Improving a minibinder against a bacterial ArsR family transcriptional regulator

The target, an ArsR family transcriptional regulator: MKAKNANDFSRVPDPMIELVAGCFHALSDPTRLKILRALKNGRLTVHELVDLFTWTQPNISRHLAILVQAGLVKKAKEGFFVYYSVANPKIFSLCDTVCTHVSGTLEGYSRPRS

The starting minibinder: SVEKLKELVKKYKDDEDLVADLEMLIAAVEDPEELAKRIKKRGLPKNMEILKKPFENVIKKYEDELSEEEKRMIKEGEERFFKEMEKVYKSQ

Modelled complex:
Amino acid sequence: MKAKNANDFSRVPDPMIELVAGCFHALSDPTRLKILRALKNGRLTVHELVDLFTWTQPNISRHLAILVQAGLVKKAKEGFFVYYSVANPKIFSLCDTVCTHVSGTLEGYSRPRS
Amino acid sequence: SVEKLKELVKKYKDDEDLVADLEMLIAAVEDPEELAKRIKKRGLPKNMEILKKPFENVIKKYEDELSEEEKRMIKEGEERFFKEMEKVYKSQ
């Protein structure tokens, strides 16, 4: 009898693995992680994101397109503005988990005090 | 006389942030006072300086493709638009 693959990563079907890889690919860039973090508390335009960072508008727009294509960010045009927001806030739980792992690795690297 | 800007919208249609910038410039050239009313109605950016970005971006990116007349029209529309926006921000 085969086990069901509902929310168990070890049982994720192969076609879904491709989608999961796409999401991790979209997350594997420091600029895109900073963009996600900036969007945590509300929607922003590209111009507001450019003001938060020293990057050019075309560069920020390219990163936003990658995040939108991966389904991590959504956009809405309202009048003369394109607003970007997090599609599913549960992405921050994933990011927090990775941050906890990274912190644990750095603590294990600590030298003894003399 | 906004035809060049409309051509750029068609040419770069896949860059939605640039298209939005171009559309704001078109509106500013055509009716800057109406543009100001629409922005006031839709909610004001906290920092009025954000509204300068579309104009800066388009002029910087396309200075070689825009005639001096076209640049003058954009600048005039921008000036009238910001004259109205200053009134809006003062009344808040």
């Amino acid at each position: 009898m085969k086990a069901k693959n509902a929310n168990d990563f070890s049982r994720v079907p192969d076609p879904m693995i491709e989608l999961v890889a796409g999401c991790f690919h979209a997350l594997s860039d420091p600029t895109r992680l900073k963009i996600l973090r900036a969007l945590k508390n509300g929607r922003l335009t590209v111009h507001e994101l450019v003001d938060l960072f020293t990057w050019t508008q075309p560069n920020i727009s390219r990163h936003l397109a990658i995040l939108v294509q991966a389904g991590l960010v959504k956009k809405a045009k309202e009048g003369f503005f394109v607003y970007y927001s997090v599609a599913n806030p549960k992405i921050f739980s994933l990011c927090d988990t990775v941050c906890t792992h990274v912190s644990g690795t750095l603590e294990g690297y600590s030298r003894p005090r003399s | 006389s906004v035809e060049k800007l409309k051509e750029l919208v068609k040419k770069y249609k896949d860059d939605e942030d640039l298209v939005a910038d171009l559309e704001m410039l078109i509106a500013a050239v055509e009716d800057p006072e109406e543009l100001a009313k629409r922005i006031k109605k839709r909610g004001l950016p906290k920092n009025m300086e954000i509204l300068k970005k579309p104009f800066e971006n388009v002029i910087k990116k396309y200075e070689d493709e825009l005639s001096e007349e076209e640049k003058r029209m954009i600048k005039e529309g921008e000036e009238r638009f910001f004259k109205e926006m200053e009134k809006v921000y003062k009344s808040q």

Every structure and every effect on binding described here comes from computation, not experiment.

The first variant puts asparagine in place of the binder's Ala20 and valine in place of Met24, and is predicted to be severely damaging. Originally, Ala20 grazes the target's Phe80 and Val82, while Met24 lies against Phe80 and Phe81. The mutated binder cannot be placed reliably. Crowding at 20 or lost reach at 24 could be responsible.

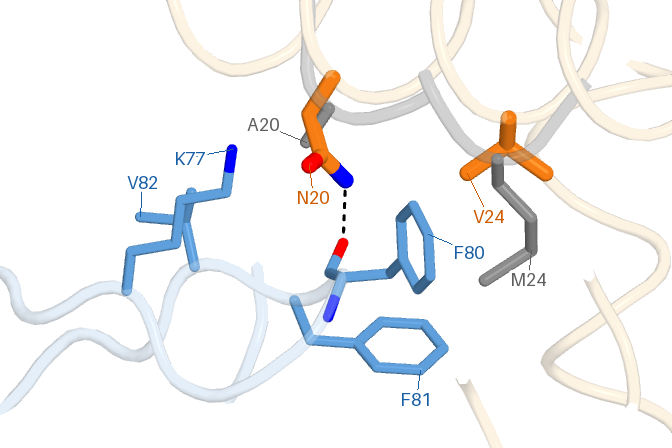
Asparagine for Ala20 and valine for Met24 near the target's Phe80, Phe81 and Val82, with old side chains gray, new ones orange and target residues blue. Throughout, dashed lines are the polar contacts of just the one model drawn; the text follows the consensus of the predictions, so the two can differ.

With valine in place of Asp17, the binder is more likely to bind, by the model. Aspartate contacts the target's Val46 and hydrogen-bonds to Tyr84, whereas valine nestles against Val46 and Val82. A nonpolar group probably suits these neighbors better than a charge. Although the binder's Arg42 loses its salt bridge to the target's Glu78, this variant becomes the working design.

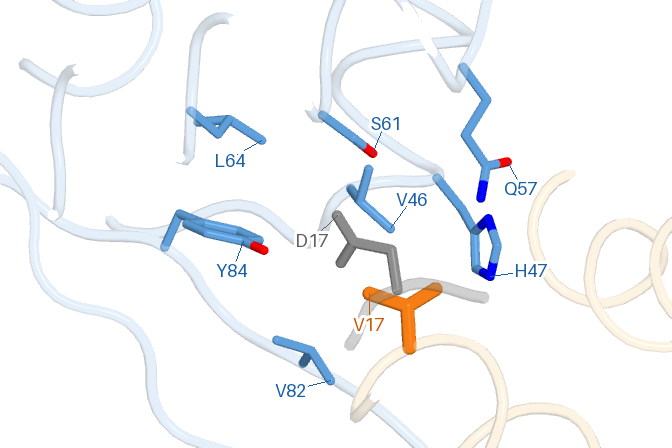
Valine for Asp17, with the target's Val46, Val82 and Tyr84.

Glutamine in place of Arg42, together with serine in place of Lys60, is predicted to be advantageous. Arg42 has no lasting contact in the working design, but glutamine hydrogen-bonds to the backbone of the target's Glu78 and rests against Phe81. Neither residue at 60 holds a contact. This variant alone cannot divide the credit, and both mutations are carried forward.

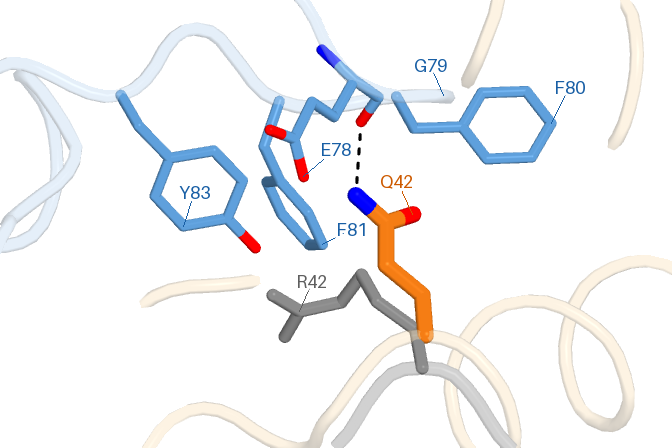
Glutamine for Arg42, with the target's Glu78 and Phe81.

Alanine in place of Leu35 is predicted to be tolerated. Leucine leans on the target's Phe80, which alanine scarcely reaches. Other binder residues also surround that ring, perhaps making this contact dispensable. With nothing gained, the working design keeps leucine.

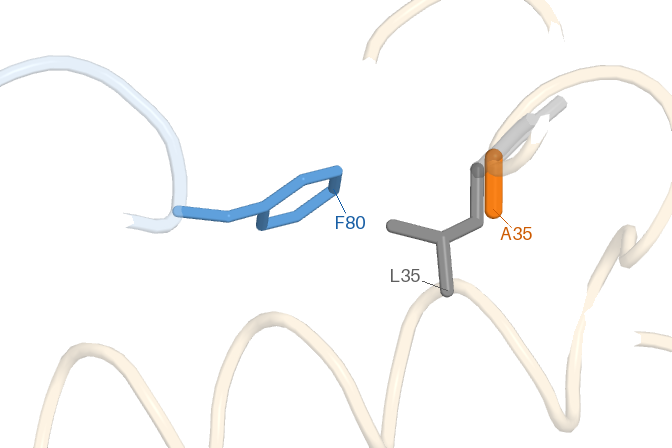
Alanine for Leu35, beside the target's Phe80.

Glutamate in place of Ile50 makes the binder far less likely to bind, by the model. Isoleucine lies across the target's His47, Glu48 and Asp51. Glutamate gives up that packing and brings a negative charge close to the two acidic residues, so repulsion is a likely cause. The binder's Gln42 also loses its backbone hydrogen bond.

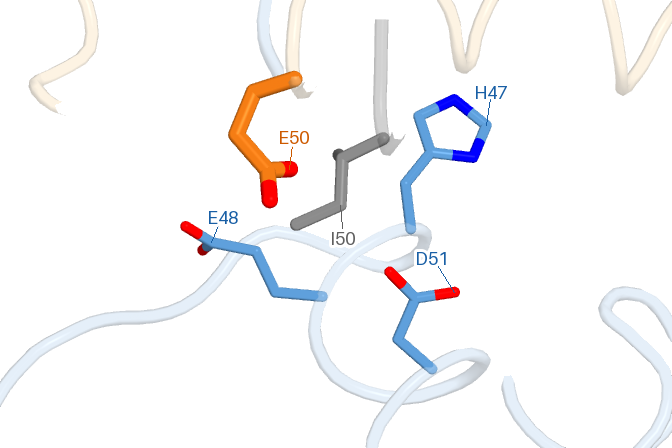
Glutamate for Ile50, with the target's His47, Glu48 and Asp51.

Leucine in place of Glu23 is predicted to be damaging. Both side chains contact the target's Phe80, but only glutamate forms a salt bridge with Lys77. The charge pairing seems to be worth more here than extra hydrophobicity.

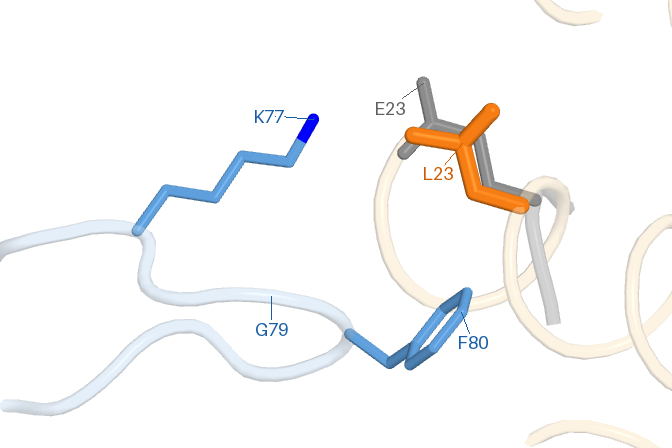
Leucine for Glu23, with the target's Lys77 and Phe80.

A loop variant, with valine in place of Pro45 and aspartate in place of Asn47, is predicted to be strongly damaging. Proline only brushes the target's Glu48 and Phe81, and valine sits more firmly on Phe81. Aspartate loses asparagine's faint contact with the target's Asp51, and the binder's Asn57 loses its hydrogen bond to the target's Gln57. A less rigid loop or an acid near an acidic surface might explain the result.

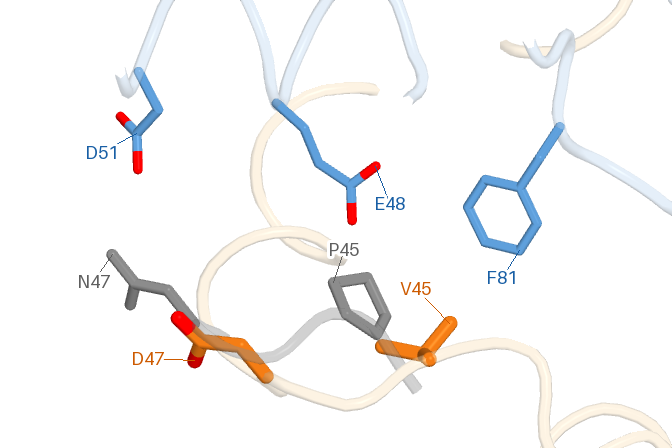
Valine for Pro45 and aspartate for Asn47, with the target's Glu48, Asp51 and Phe81.

Valine in place of Ile39, paired with glutamine in place of Glu56, leaves predicted binding about the same. The shorter valine largely withdraws from the target's Phe80 and Phe81, while the binder's Gln42 gains a hydrogen bond to the Phe80 backbone. Position 56 has no persistent contact either way. Neither mutation is adopted here.

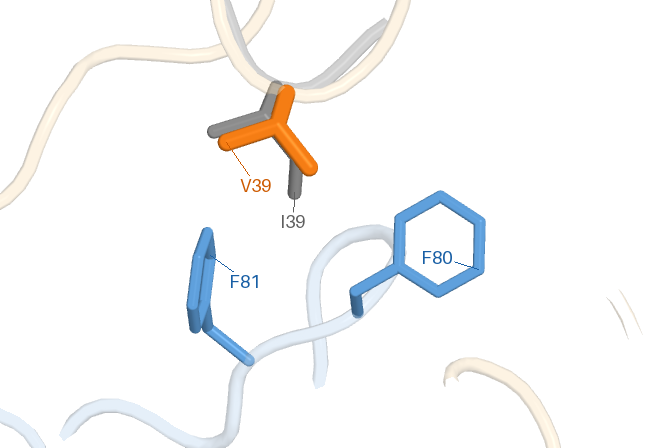
Valine for Ile39, with the target's Phe80 and Phe81.

Restoring arginine in place of Gln42 makes binding less likely, by the model. Arginine loses glutamine's contact with the target's Phe81, but keeps the backbone hydrogen bond to Glu78 and adds a salt bridge to Glu78 and a hydrogen bond to Tyr83. These richer contacts do not explain the decline. Because Ser60 is still present, the comparison does show that glutamine itself is favored at 42.

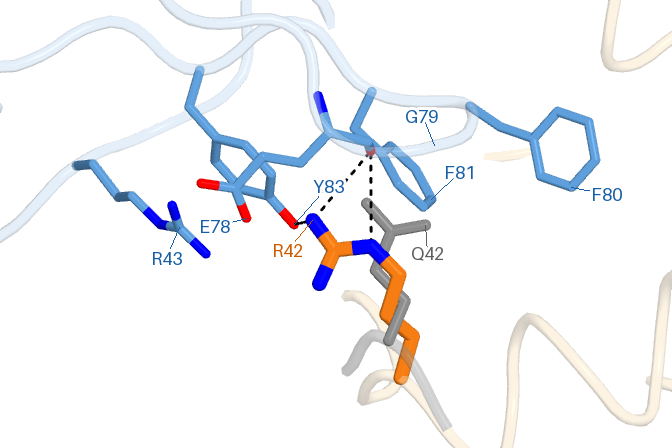
Arginine for Gln42, with the target's Glu78, Phe81 and Tyr83.

Arginine in place of Lys6, combined with valine in place of Ile39, is predicted to be tolerated. Position 6 does not engage the target with either residue. Valine here retains the contact with the target's Phe81 but not Phe80, again suggesting that position 39 can spare some bulk. The working design is unchanged.

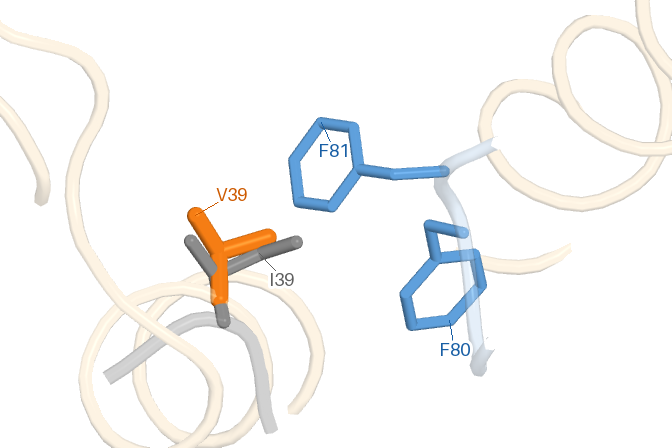
Valine for Ile39, next to the target's Phe80 and Phe81.

With phenylalanine in place of Val17 and leucine in place of Met24, the binder is much less likely to bind, by the model. Phenylalanine keeps valine's contacts with the target's Val46 and Val82 and extends to Ser61. Leucine retains methionine's contact with Phe80 but loses Phe81. The ring may be too bulky, or branched leucine may fit less well than flexible methionine.

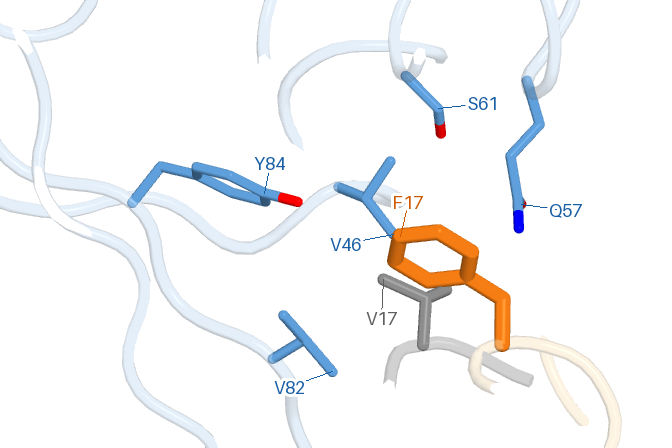
Phenylalanine for Val17, with the target's Val46, Ser61 and Val82.

Leucine in place of Gln42, along with aspartate in place of Pro54, is predicted to be very damaging. Leucine cannot make glutamine's hydrogen bond to the target's Glu78 backbone, and it leaves Phe81 to merely skim Gly79. Aspartate keeps proline's contact with the target's His47 and adds a hydrogen bond to it, but the binder's Lys53 and Asn57 lose their contacts with His47 and Gln57, respectively. One new bond apparently cannot offset these losses.

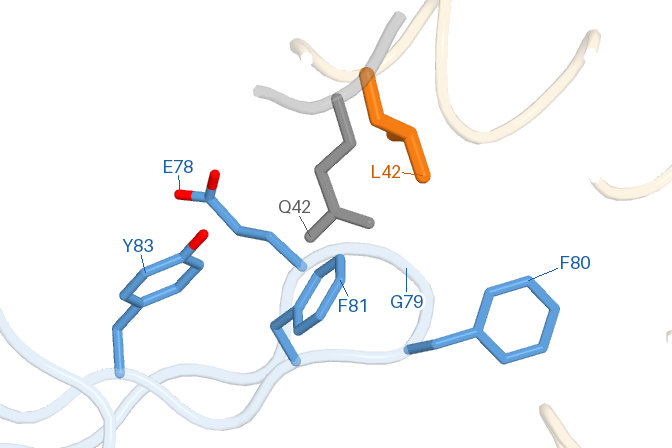
Leucine for Gln42, with the target's Glu78, Gly79 and Phe81.

Binding also becomes far less likely, by the model, with leucine in place of Pro45 and aspartate in place of Asn57. Leucine loses proline's light contacts with the target's Glu48 and Phe81. Asparagine hydrogen-bonds to the target's Gln57, whereas aspartate, which lacks its amide donor, only grazes Gln57 and His47. Both variants that replace Pro45 fare badly, though each carries a second mutation that could be the cause.

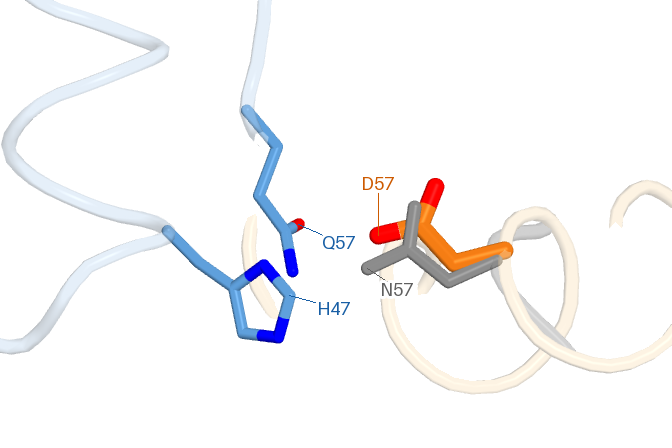
Aspartate for Asn57, with the target's His47 and Gln57.

Histidine in place of Met24 is predicted to be highly damaging. Methionine spans the target's Phe80 and Phe81, but histidine reaches only Phe80, and the binder's Ile39 loses touch with that ring. This single mutation shows that position 24 matters in its own right. Together with the valine and leucine variants, it suggests a need for a long, flexible, nonpolar side chain.

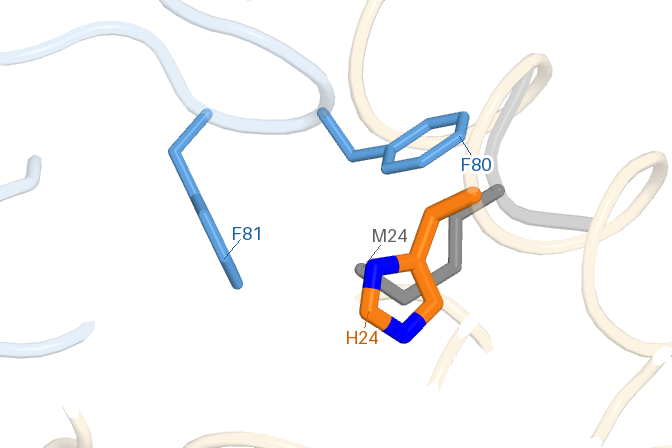
Histidine for Met24, with the target's Phe80 and Phe81.

Leucine in place of Asp21 leaves the binder far less likely to bind, by the model. Aspartate hydrogen-bonds to the target's His47, and with leucine no dependable binding arrangement emerges. Leucine's side chain cannot accept a hydrogen bond, so the variant plausibly lacks a polar anchor.

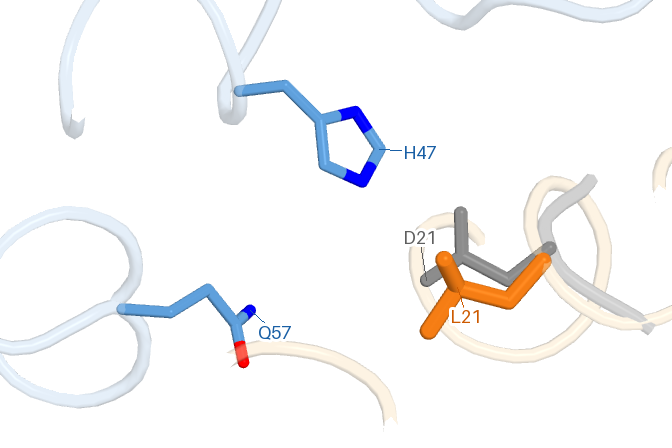
Leucine for Asp21, with the target's His47 and Gln57.

Glutamate in place of Asp21, together with valine in place of Ile39, is predicted to be advantageous. Longer by one carbon, glutamate preserves the hydrogen bond to the target's His47, lies against that ring and also hydrogen-bonds to Gln57. Valine loosens the contacts with Phe80 and Phe81. The extra reach is a plausible explanation, since earlier variants with Val39 change little, but glutamate is not tested alone. Both mutations enter the working design.

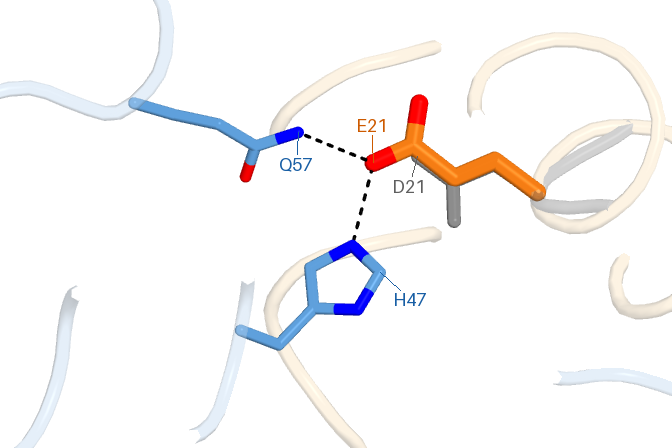
Glutamate for Asp21, with the target's His47 and Gln57.

Isoleucine in place of Ala27 is predicted to be severely damaging. Alanine's methyl group sits against the target's Phe80, and with isoleucine the model finds no convincing placement for the binder. There is probably no room for a larger, branched side chain so close to the ring.

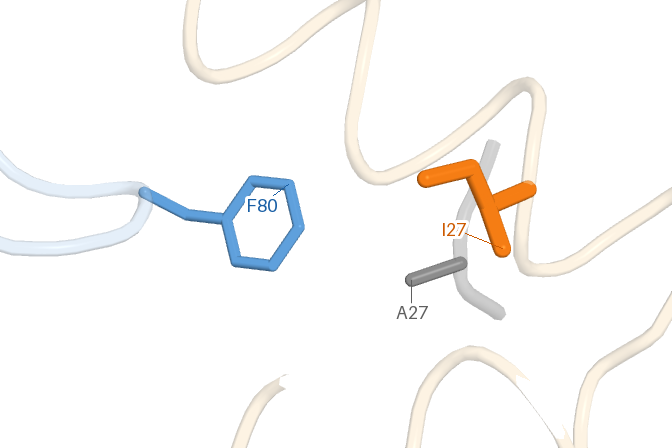
Isoleucine for Ala27, beside the target's Phe80.

The best design overall carries Val17, Glu21, Val39, Gln42 and Ser60. By the model, it is far more likely to bind than the starting minibinder, and its interface is predicted with confidence.

Its sequence: SVEKLKELVKKYKDDEVLVAELEMLIAAVEDPEELAKRVKKQGLPKNMEILKKPFENVISKYEDELSEEEKRMIKEGEERFFKEMEKVYKSQ

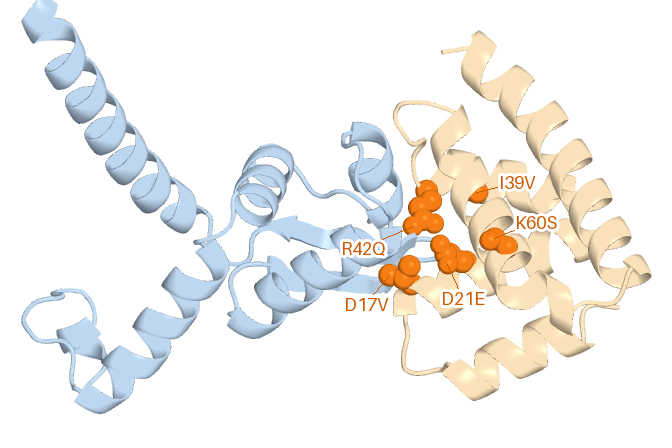
The whole final complex, with the target pale blue, the binder pale orange and side chains that differ from the start as orange spheres.

For this target, the predictions favor a close nonpolar fit around its Phe80 and Phe81. The binder supplies this with flexible methionine at 24 and small alanine at 27, supported by Ala20, Arg38 and Leu51, while positions 35 and 39 tolerate smaller side chains. Valine at binder position 17 suits the target's Val46 and Val82, and isoleucine at 50 suits the surface formed by the target's His47, Glu48 and Asp51.

Around these contacts, the predictions favor well-placed polar groups on the binder: an acid at 21 for the target's His47, with glutamate also reaching Gln57; glutamate at 23 for Lys77; and neutral glutamine at 42 for the Glu78 backbone. The binder's Pro45, Asn47, Pro54 and Asn57 are prudent to keep, although the evidence comes only from paired mutations. The changes to avoid are added bulk at 27, histidine at 24, arginine at 42, leucine for the acids at 21 or 23, and negative charge facing the target's Glu48 and Asp51.